The site on this target, the Psychromonas protein annotated as peptidase S16, lon domain protein, posed a problem of mixed chemistry. A binder had to cover nonpolar loops around target Pro9 and Pro155 while accommodating exposed backbone groups and charged side chains such as Arg21, Glu24 and Glu179. All structures here were modelled, and every effect on binding was a computational judgement of the predicted interface, never a measurement.

Target: MRLALFPLPVFLLPEGLTRLRIFEPRYKRLVAEAMSTGQGFGLCLPKEGHNLYDIGIRVEIYNFDQDENGFLIIDIKGTDRFTFDDVSSDSDGLRHADVTLIDGWESIQMTPQYEFMLAPLKAVLTSIPLHVEQVNQQGFNNLSWICQRWLEILPVPADKKYWLARQSGPEPTVEFIREVIQ

Starting binder: QRDKEEILMEFFESLIEWMKEWVEFAKREADDDDETEEGYGHFFYYQLRAFAVFLFILLIREFKREKKKKKKKK

In silico complex, binder last:
């Protein structure tokens, strides 16, 4: 699968939501390509210079809007993490890569032992308009979903977030959050 | 087991570093175009809001814990 890449210092995981403002011509082209192929685009965390972290997140666009200046606004949802290679750069600086999708964490039923995570997470998510509807309707019954939302909001170094997200499941993230809030 | 004060300080330090990285990213991508640099500001404030709310919640929870400890010691 070949995806256009959007380097942005925004950490997003599967099922994660965010809103992007698209103002550069190359990234308007990225949006047009994502809609044309139906495969979305890759969101990658930048490193120094033009380097990228070695895992990205494939995203789908589910809503379009405009700001007061007429710039395109898109709402995106993370679908799959991916590894990538064969990065190319077009003349306008838009990059593409061959991506290989990574299996996500399995859904894990919430139990009372994990309920300590819920109130602080809900408070952060309800402060963000994009997430309010999702919070009211999702029901917090999937531990893997909860831990991924936590990793998106924690102010920790990217290396730590990637290390936790690369684990086979959410339990190391649970223990990290337990240390933080209990 | 880490001291809660140490954990909070690490979070504030990480937030500051994230803010620096964002400013450098926005300047690099804008390439002297002020309108483009302002465009990246939307992403900055969106993410900053989530971090700030989280850190505020942690501070309140730590304040409540300290009040409980003082009550038990009486």

The 74-residue minibinder laid two helices against the site. Each round altered the incumbent, the best design up to that point, and was judged against it. Changed residues always belong to the binder, and the partners they touch belong to the target.

## Round 1: position 53

Val53→Met lengthened a second-helix side chain that had rested on target Val124 and Ser127. With it, the binder was expected to bind far less tightly. No reliable bound arrangement emerged, so I could only infer that methionine needed more room than the target helix allowed.

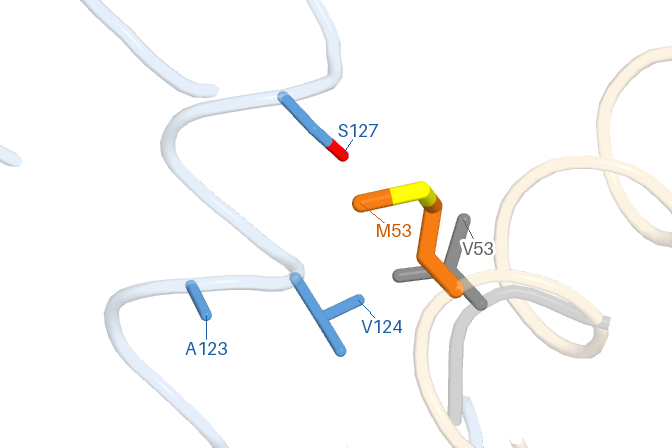
Val53→Met near target Ala123, Val124 and Ser127, with the old side chain gray, the new one orange and target residues blue. The close-ups each come from a single predicted structure, whose polar contacts are dashed; the discussion ignores those that don't recur across predictions.

## Round 2: positions 11 and 49

Phe11→Trp enlarged a first-helix ring lying on target Pro155, Val156, Phe176 and Val180, while Arg49→Gln replaced a second-helix hydrogen bond donor to the Ser127 backbone. What the pair did to predicted binding was weaken it greatly. The complex could not be modelled with confidence, and neither change could be singled out.

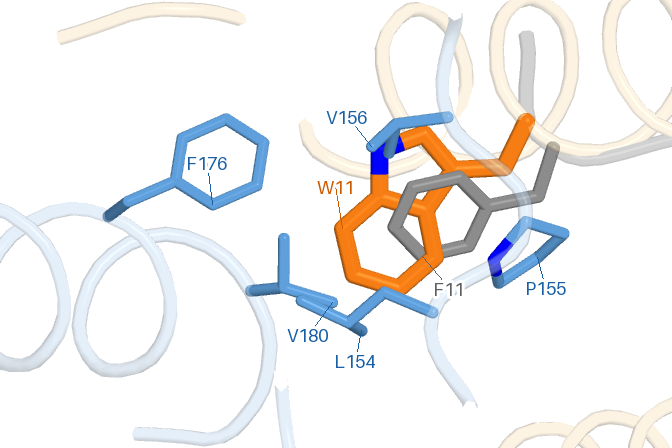
Phe11→Trp among target Leu154, Pro155, Val156, Phe176 and Val180.

## Round 3: positions 39 and 51

Both changes fell in the second helix: Gly39→Met, where glycine had only grazed target Arg21 and Phe23, and Phe51→Gln, where the ring had covered Ile153, Leu154 and Pro155. Together they brought an improvement in predicted binding and were carried forward.

Met39 reached Phe23 and Phe71, while Gln51 kept only Pro155. Binder Gln47 and Arg61 gained hydrogen bonds to Thr18 and the Ile181 backbone, respectively. Flexible methionine suits aromatic surfaces and plausibly filled an empty space, although the credit belonged to the pair.

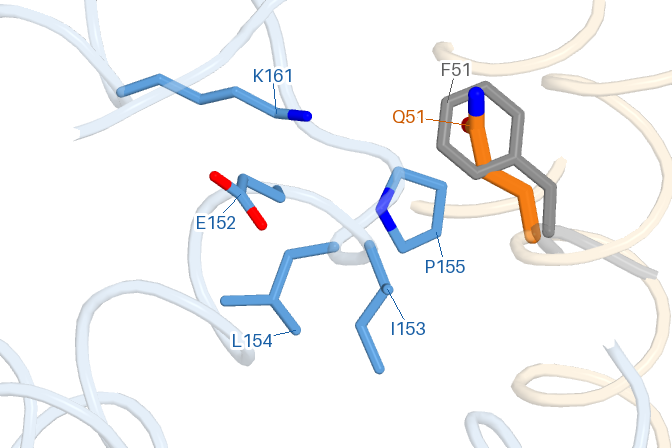
Phe51→Gln beside target Ile153, Leu154 and Pro155.

## Round 4: positions 11 and 61

Phe11→Trp returned to the patch around target Pro155 and Phe176, now with Arg61→Glu, at the second-helix residue bonded to the Ile181 backbone. The computed call was weaker binding.

Trp11 added Leu154 to its neighbours, but Glu61 made no lasting contact, and binder Lys4 and Ile7 lost hold of Glu179. Glutamate cannot donate a hydrogen bond to a carbonyl, which may have cost more than the larger ring gained; the ring might also have been a liability itself.

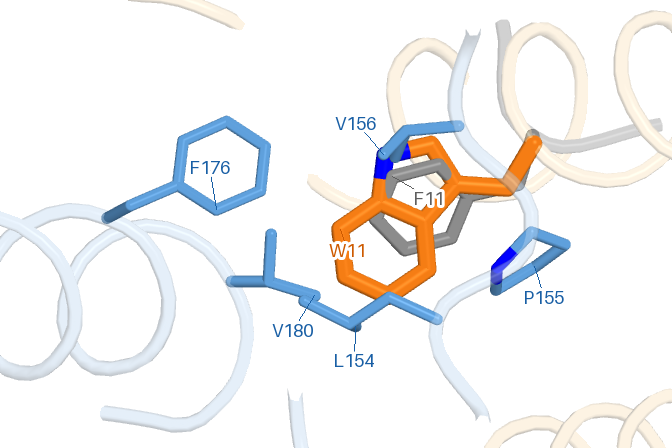
Phe11→Trp against target Leu154, Pro155, Val156, Phe176 and Val180.

## Round 5: position 21

Glu21→Leu replaced a first-helix acid that had no consistent partner. Probably, it left the binder binding more tightly, and on that prediction it joined the incumbent.

Leu21 settled on target Pro9. Binder Trp18 also engaged, touching Leu45 and Ala158 and hydrogen bonding to the Val156 backbone. A proline ring offers a carboxylate little, so leucine likely made the better neighbour and helped seat this stretch of helix.

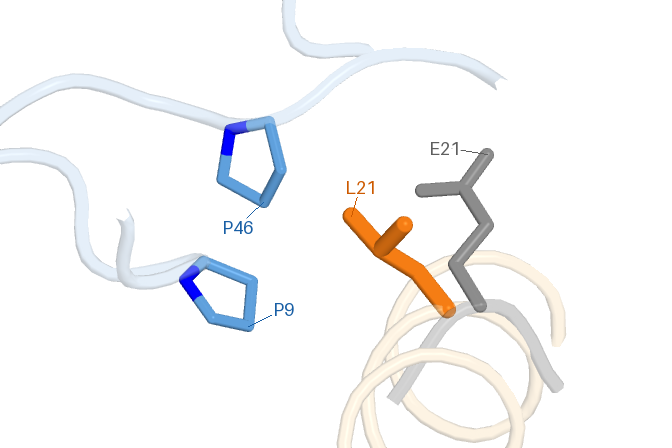
Glu21→Leu near target Pro9 and Pro46.

## Round 6: positions 7 and 49

Ile7→Asn altered a first-helix contact with target Glu179, and Arg49→Tyr replaced the donor to the Ser127 backbone. Afterwards, the modelled binder held on more loosely than the incumbent.

Asn7 hardly reached Glu179. Tyr49 lay against Ser127 and Ile128 without the hydrogen bond, and binder Phe44 and Gln47 slipped off Pro9 and Val10. Surface contact may have been a poor substitute for that bond, though Asn7 could have shared the blame.

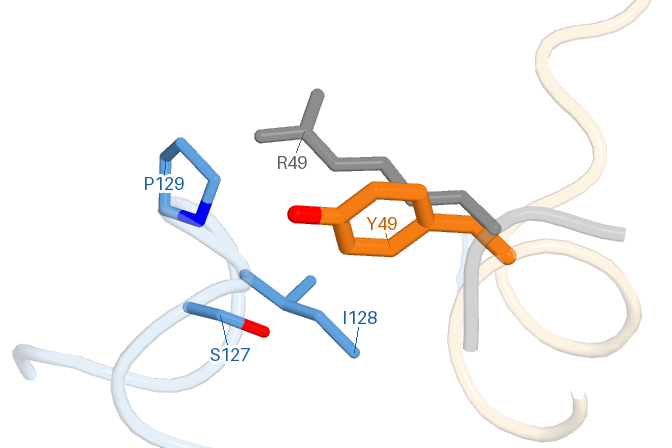
Arg49→Tyr beside target Ser127, Ile128 and Pro129.

## Round 7: positions 25 and 39

Phe25→Leu shrank a first-helix residue spanning target Pro7, Leu8, Pro9 and Pro46. Met39→Tyr put a ring where methionine now met Arg21, Phe23 and Phe71. With both, the binder was expected to bind less tightly.

Tyr39 kept the same partners, whereas Leu25 lost Pro7 and Pro46. Aromatic faces stack well on prolines, making the missing phenylalanine my likelier, though unproven, explanation.

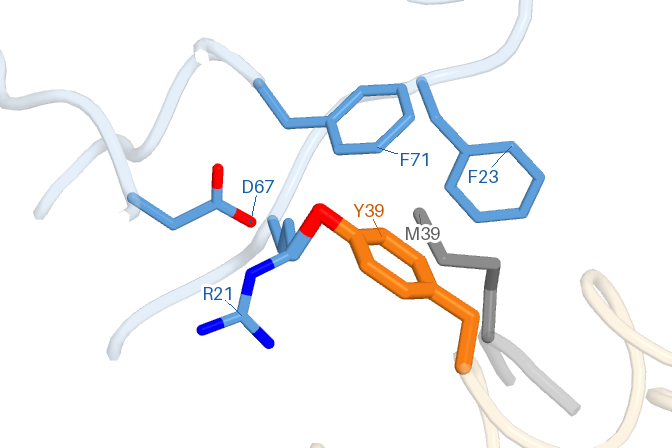
Met39→Tyr near target Arg21, Phe23, Asp67 and Phe71.

## Round 8: positions 2 and 50

Arg2→Leu changed a residue in the opening loop that just brushed target Glu179, and Ala50→Leu enlarged a second-helix contact with Ile153. Their computed effect was to leave binding about as it was, so the incumbent stayed.

Leu2 found no regular partner. Leu50 added Ile128, and binder Tyr46 hydrogen bonded to His131. There seemed to be room at position 50, but no evident reward for filling it.

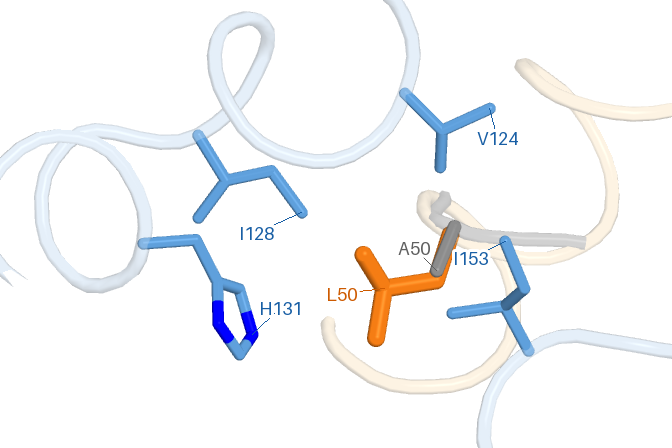
Ala50→Leu among target Val124, Ile128, His131 and Ile153.

## Round 9: position 53

Val53→Gly removed the side chain touching target Val124 and Ser127. The result was no real shift in predicted binding, and valine was retained.

Gly53 scarcely met Val124, while small contacts rearranged elsewhere, with binder Tyr46 reaching Arg19. Taken with round 1, this suggested that avoiding crowding here mattered more than valine's own contacts.

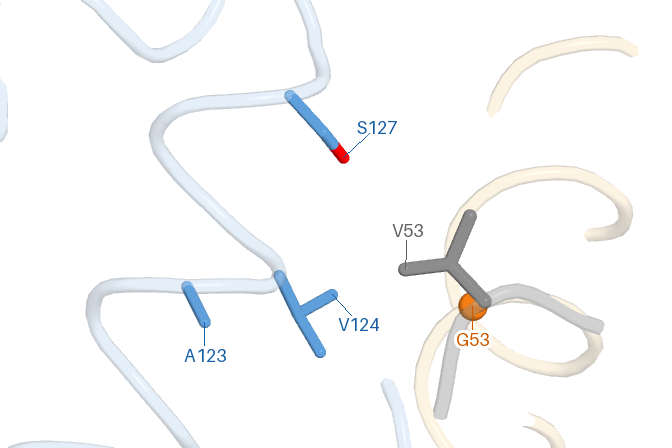
Val53→Gly opposite target Ala123, Val124 and Ser127.

## Round 10: positions 4 and 7

Lys4→Phe replaced a first-helix donor to the backbone of target Glu179 and Gln182, and Ile7→Tyr enlarged the neighbouring contact with Glu179. The computed call was essentially no difference, and neither was kept.

Phe4 had no stable contact, but Tyr7 lay on Phe176, Glu179 and Val180 and hydrogen bonded to Glu179. The gain at one position may have offset the loss at the other.

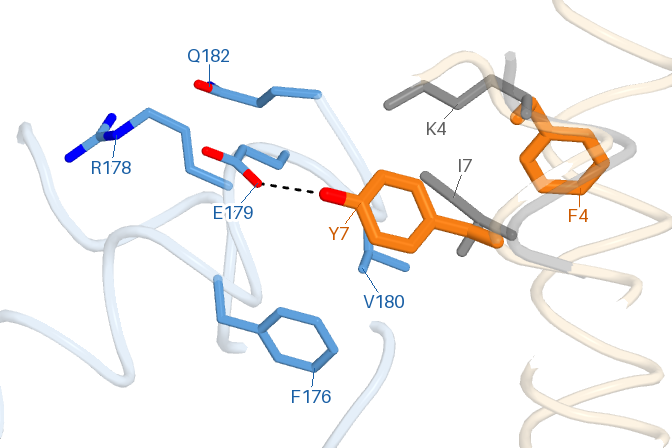
Lys4→Phe and Ile7→Tyr near target Phe176, Glu179, Val180 and Gln182.

## Round 11: positions 47 and 51

Gln47→Met and Gln51→Lys replaced second-helix amides touching target Val10 and Pro155, respectively. By prediction, they left the binder binding much less tightly. No trustworthy pose remained to inspect. Placing a charge against the nonpolar Pro155 loop was one possible cause, and losing the amide at 47 another.

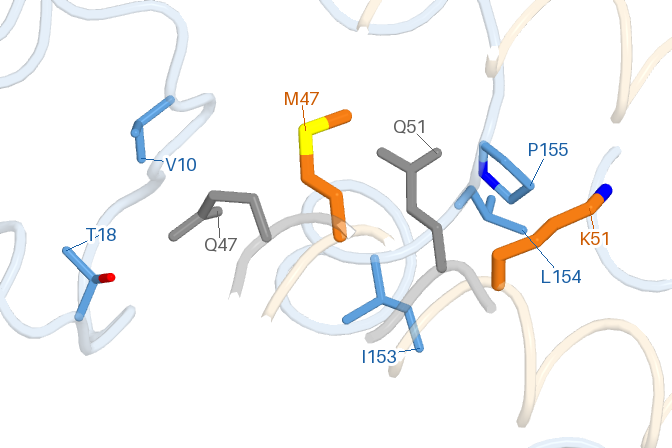
Gln47→Met and Gln51→Lys near target Val10, Thr18 and Pro155.

## Round 12: positions 14 and 40

Ser14→Ile enlarged a first-helix contact with target Val156. Tyr40→Met replaced a second-helix ring that touched Leu8, Phe23 and Glu24 and hydrogen bonded to the last. After these changes, the modelled binder held on far more loosely than the incumbent.

Met40 lost all steady contact. Ile14 spread over Pro155, Val156 and Pro157, but binder Phe11 came away from Val156 and Phe176. Isoleucine may have wedged that ring out while the tyrosine anchor disappeared.

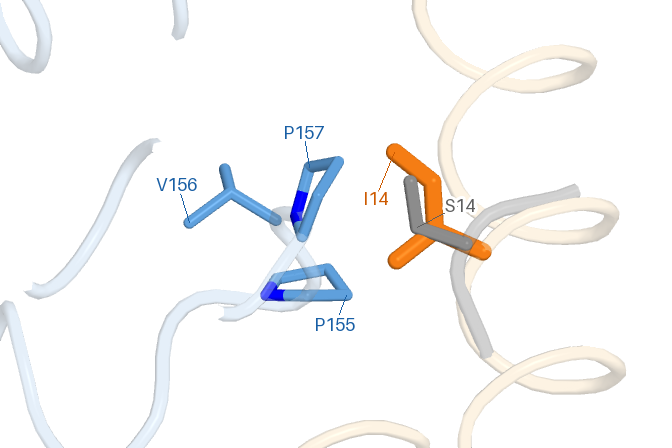
Ser14→Ile against target Pro155, Val156 and Pro157.

## Round 13: position 2

Arg2→Ile revisited the loop residue at the fringe of target Glu179. With it, the binder was expected to bind about as tightly, and the incumbent stood. Like leucine before it, isoleucine found no lasting partner, suggesting that this position lay outside the working interface.

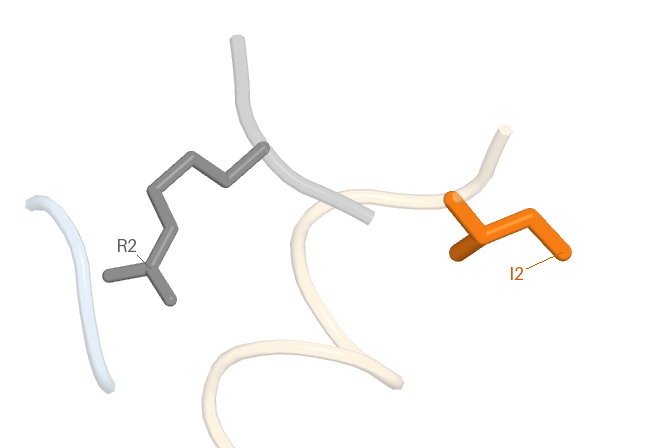
Arg2→Ile, with the old binder laid onto the new pose and no target residue close enough to draw.

## Round 14: positions 47 and 51

Gln47→Pro and Gln51→Leu again replaced the glutamines on target Val10 and Pro155. Their predicted effect was to weaken binding severely, leaving no dependable model of the complex. Proline lacks a backbone NH and could have disrupted the second helix, so this said little about leucine alone.

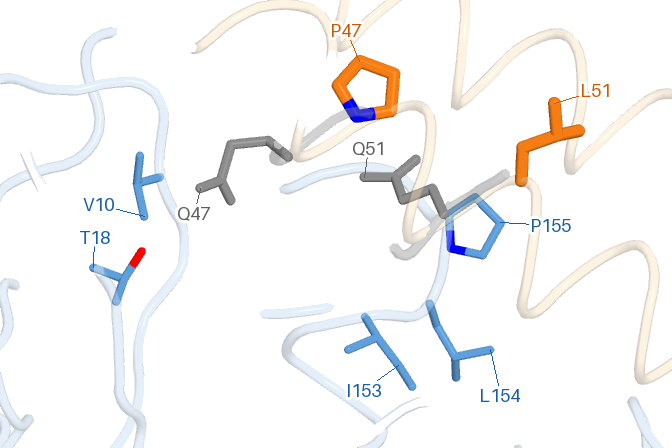
Gln47→Pro and Gln51→Leu near target Val10, Thr18 and Pro155.

## Round 15: positions 43 and 65

In the second helix, Phe43→Asn replaced a ring on target Val10 and Leu20, and Arg65→Lys replaced a donor to the Ile181 backbone. What followed was an improvement in predicted binding, and both entered the incumbent.

Asn43 touched Leu8 and Leu20 and hydrogen bonded to the backbone of Arg21, while Lys65 only skimmed Ile181. Binder Gln47 traded its Val10 contact for a bond to the backbone of target Phe11. A small amide probably satisfied the edge of the target strand as a ring could not, although it was never tested alone.

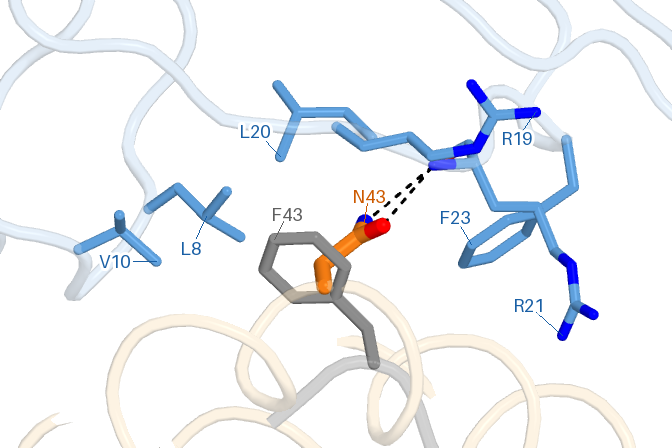
Phe43→Asn near target Leu8, Val10, Leu20 and Arg21.

## Round 16: positions 18 and 53

Trp18→Phe changed the first-helix indole that touched target Leu45, Ala158 and Lys161 and bonded to the Val156 backbone. Val53→Ala trimmed the contact with Val124 and Ser127. The computed call was weaker binding.

Phe18 merely grazed Pro9, and Ala53 kept Val124. Since even glycine had been tolerated at 53, I suspected the loss of tryptophan's reach and ring NH.

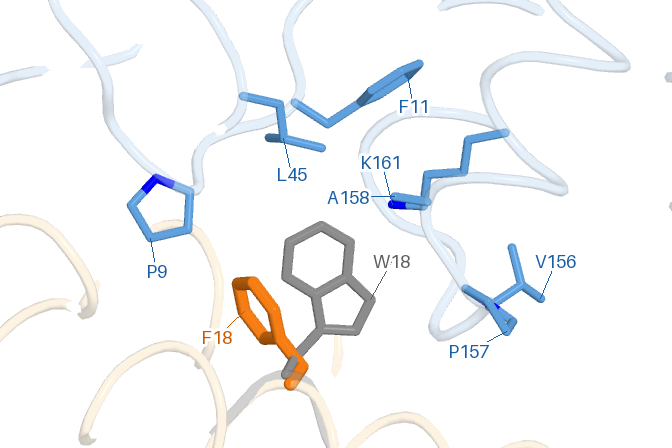
Trp18→Phe near target Pro9, Leu45, Val156, Ala158 and Lys161.

## Round 17: positions 4 and 29

Lys4→Ser shortened the donor to the backbone of target Glu179, Val180 and Gln182. Glu29→Leu removed a first-helix acid that paired with Arg26 but sat near the like charge of Glu24. The two were predicted to leave the binder binding less tightly.

Ser4 made no persistent contact, and Leu29 hardly touched Arg26. Giving up both the backbone bonds and the salt bridge apparently outweighed any relief from repulsion.

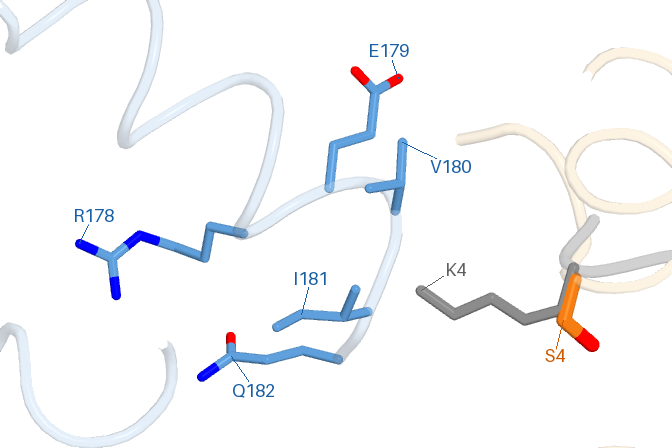
Lys4→Ser near target Glu179, Val180 and Gln182.

## What the target wants from a binder

The best design was the incumbent from round 15, carrying Glu21→Leu, Gly39→Met, Phe43→Asn, Phe51→Gln and Arg65→Lys. It was predicted to bind far better than the start, with a confidently modelled interface.

Final binder: QRDKEEILMEFFESLIEWMKLWVEFAKREADDDDETEEMYGHNFYYQLRAQAVFLFILLIREFKKEKKKKKKKK

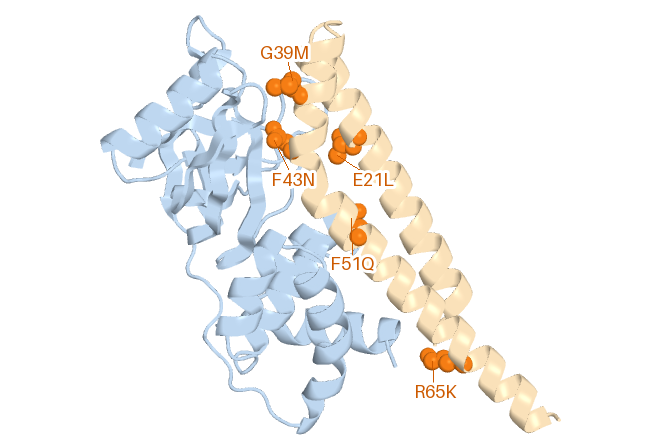
The final complex, with the target pale blue, the binder pale orange and side chains that differ from the start as orange spheres.

The predictions favored nonpolar cover for the target's prolines: binder Leu21, Trp22 and Phe25 around Pro9, and Phe11 and Phe54 around Pro155. They also favored methionine at 39 against target Phe23 and Phe71, and rings that could both pack and hydrogen bond at binder Trp18 and Tyr40.

Where target backbone was exposed, they favored donors, namely the amides of binder Asn43 and Gln47 and the long basic side chains of Lys4, Arg49 and Arg61. Binder Gln51 against Pro155 and the Glu29 salt bridge to Arg26 completed the preferred arrangement. Most of these preferences came from paired changes or retained contacts, and so were less certain than the one for Leu21.

Binder position 2 appeared indifferent, and 50 accepted leucine. The predictions argued against a long side chain at 53 and, more tentatively, against extra bulk at 11 or 14, proline within the second helix, replacing both glutamines at 47 and 51, and surrendering a backbone hydrogen bond merely for more nonpolar contact.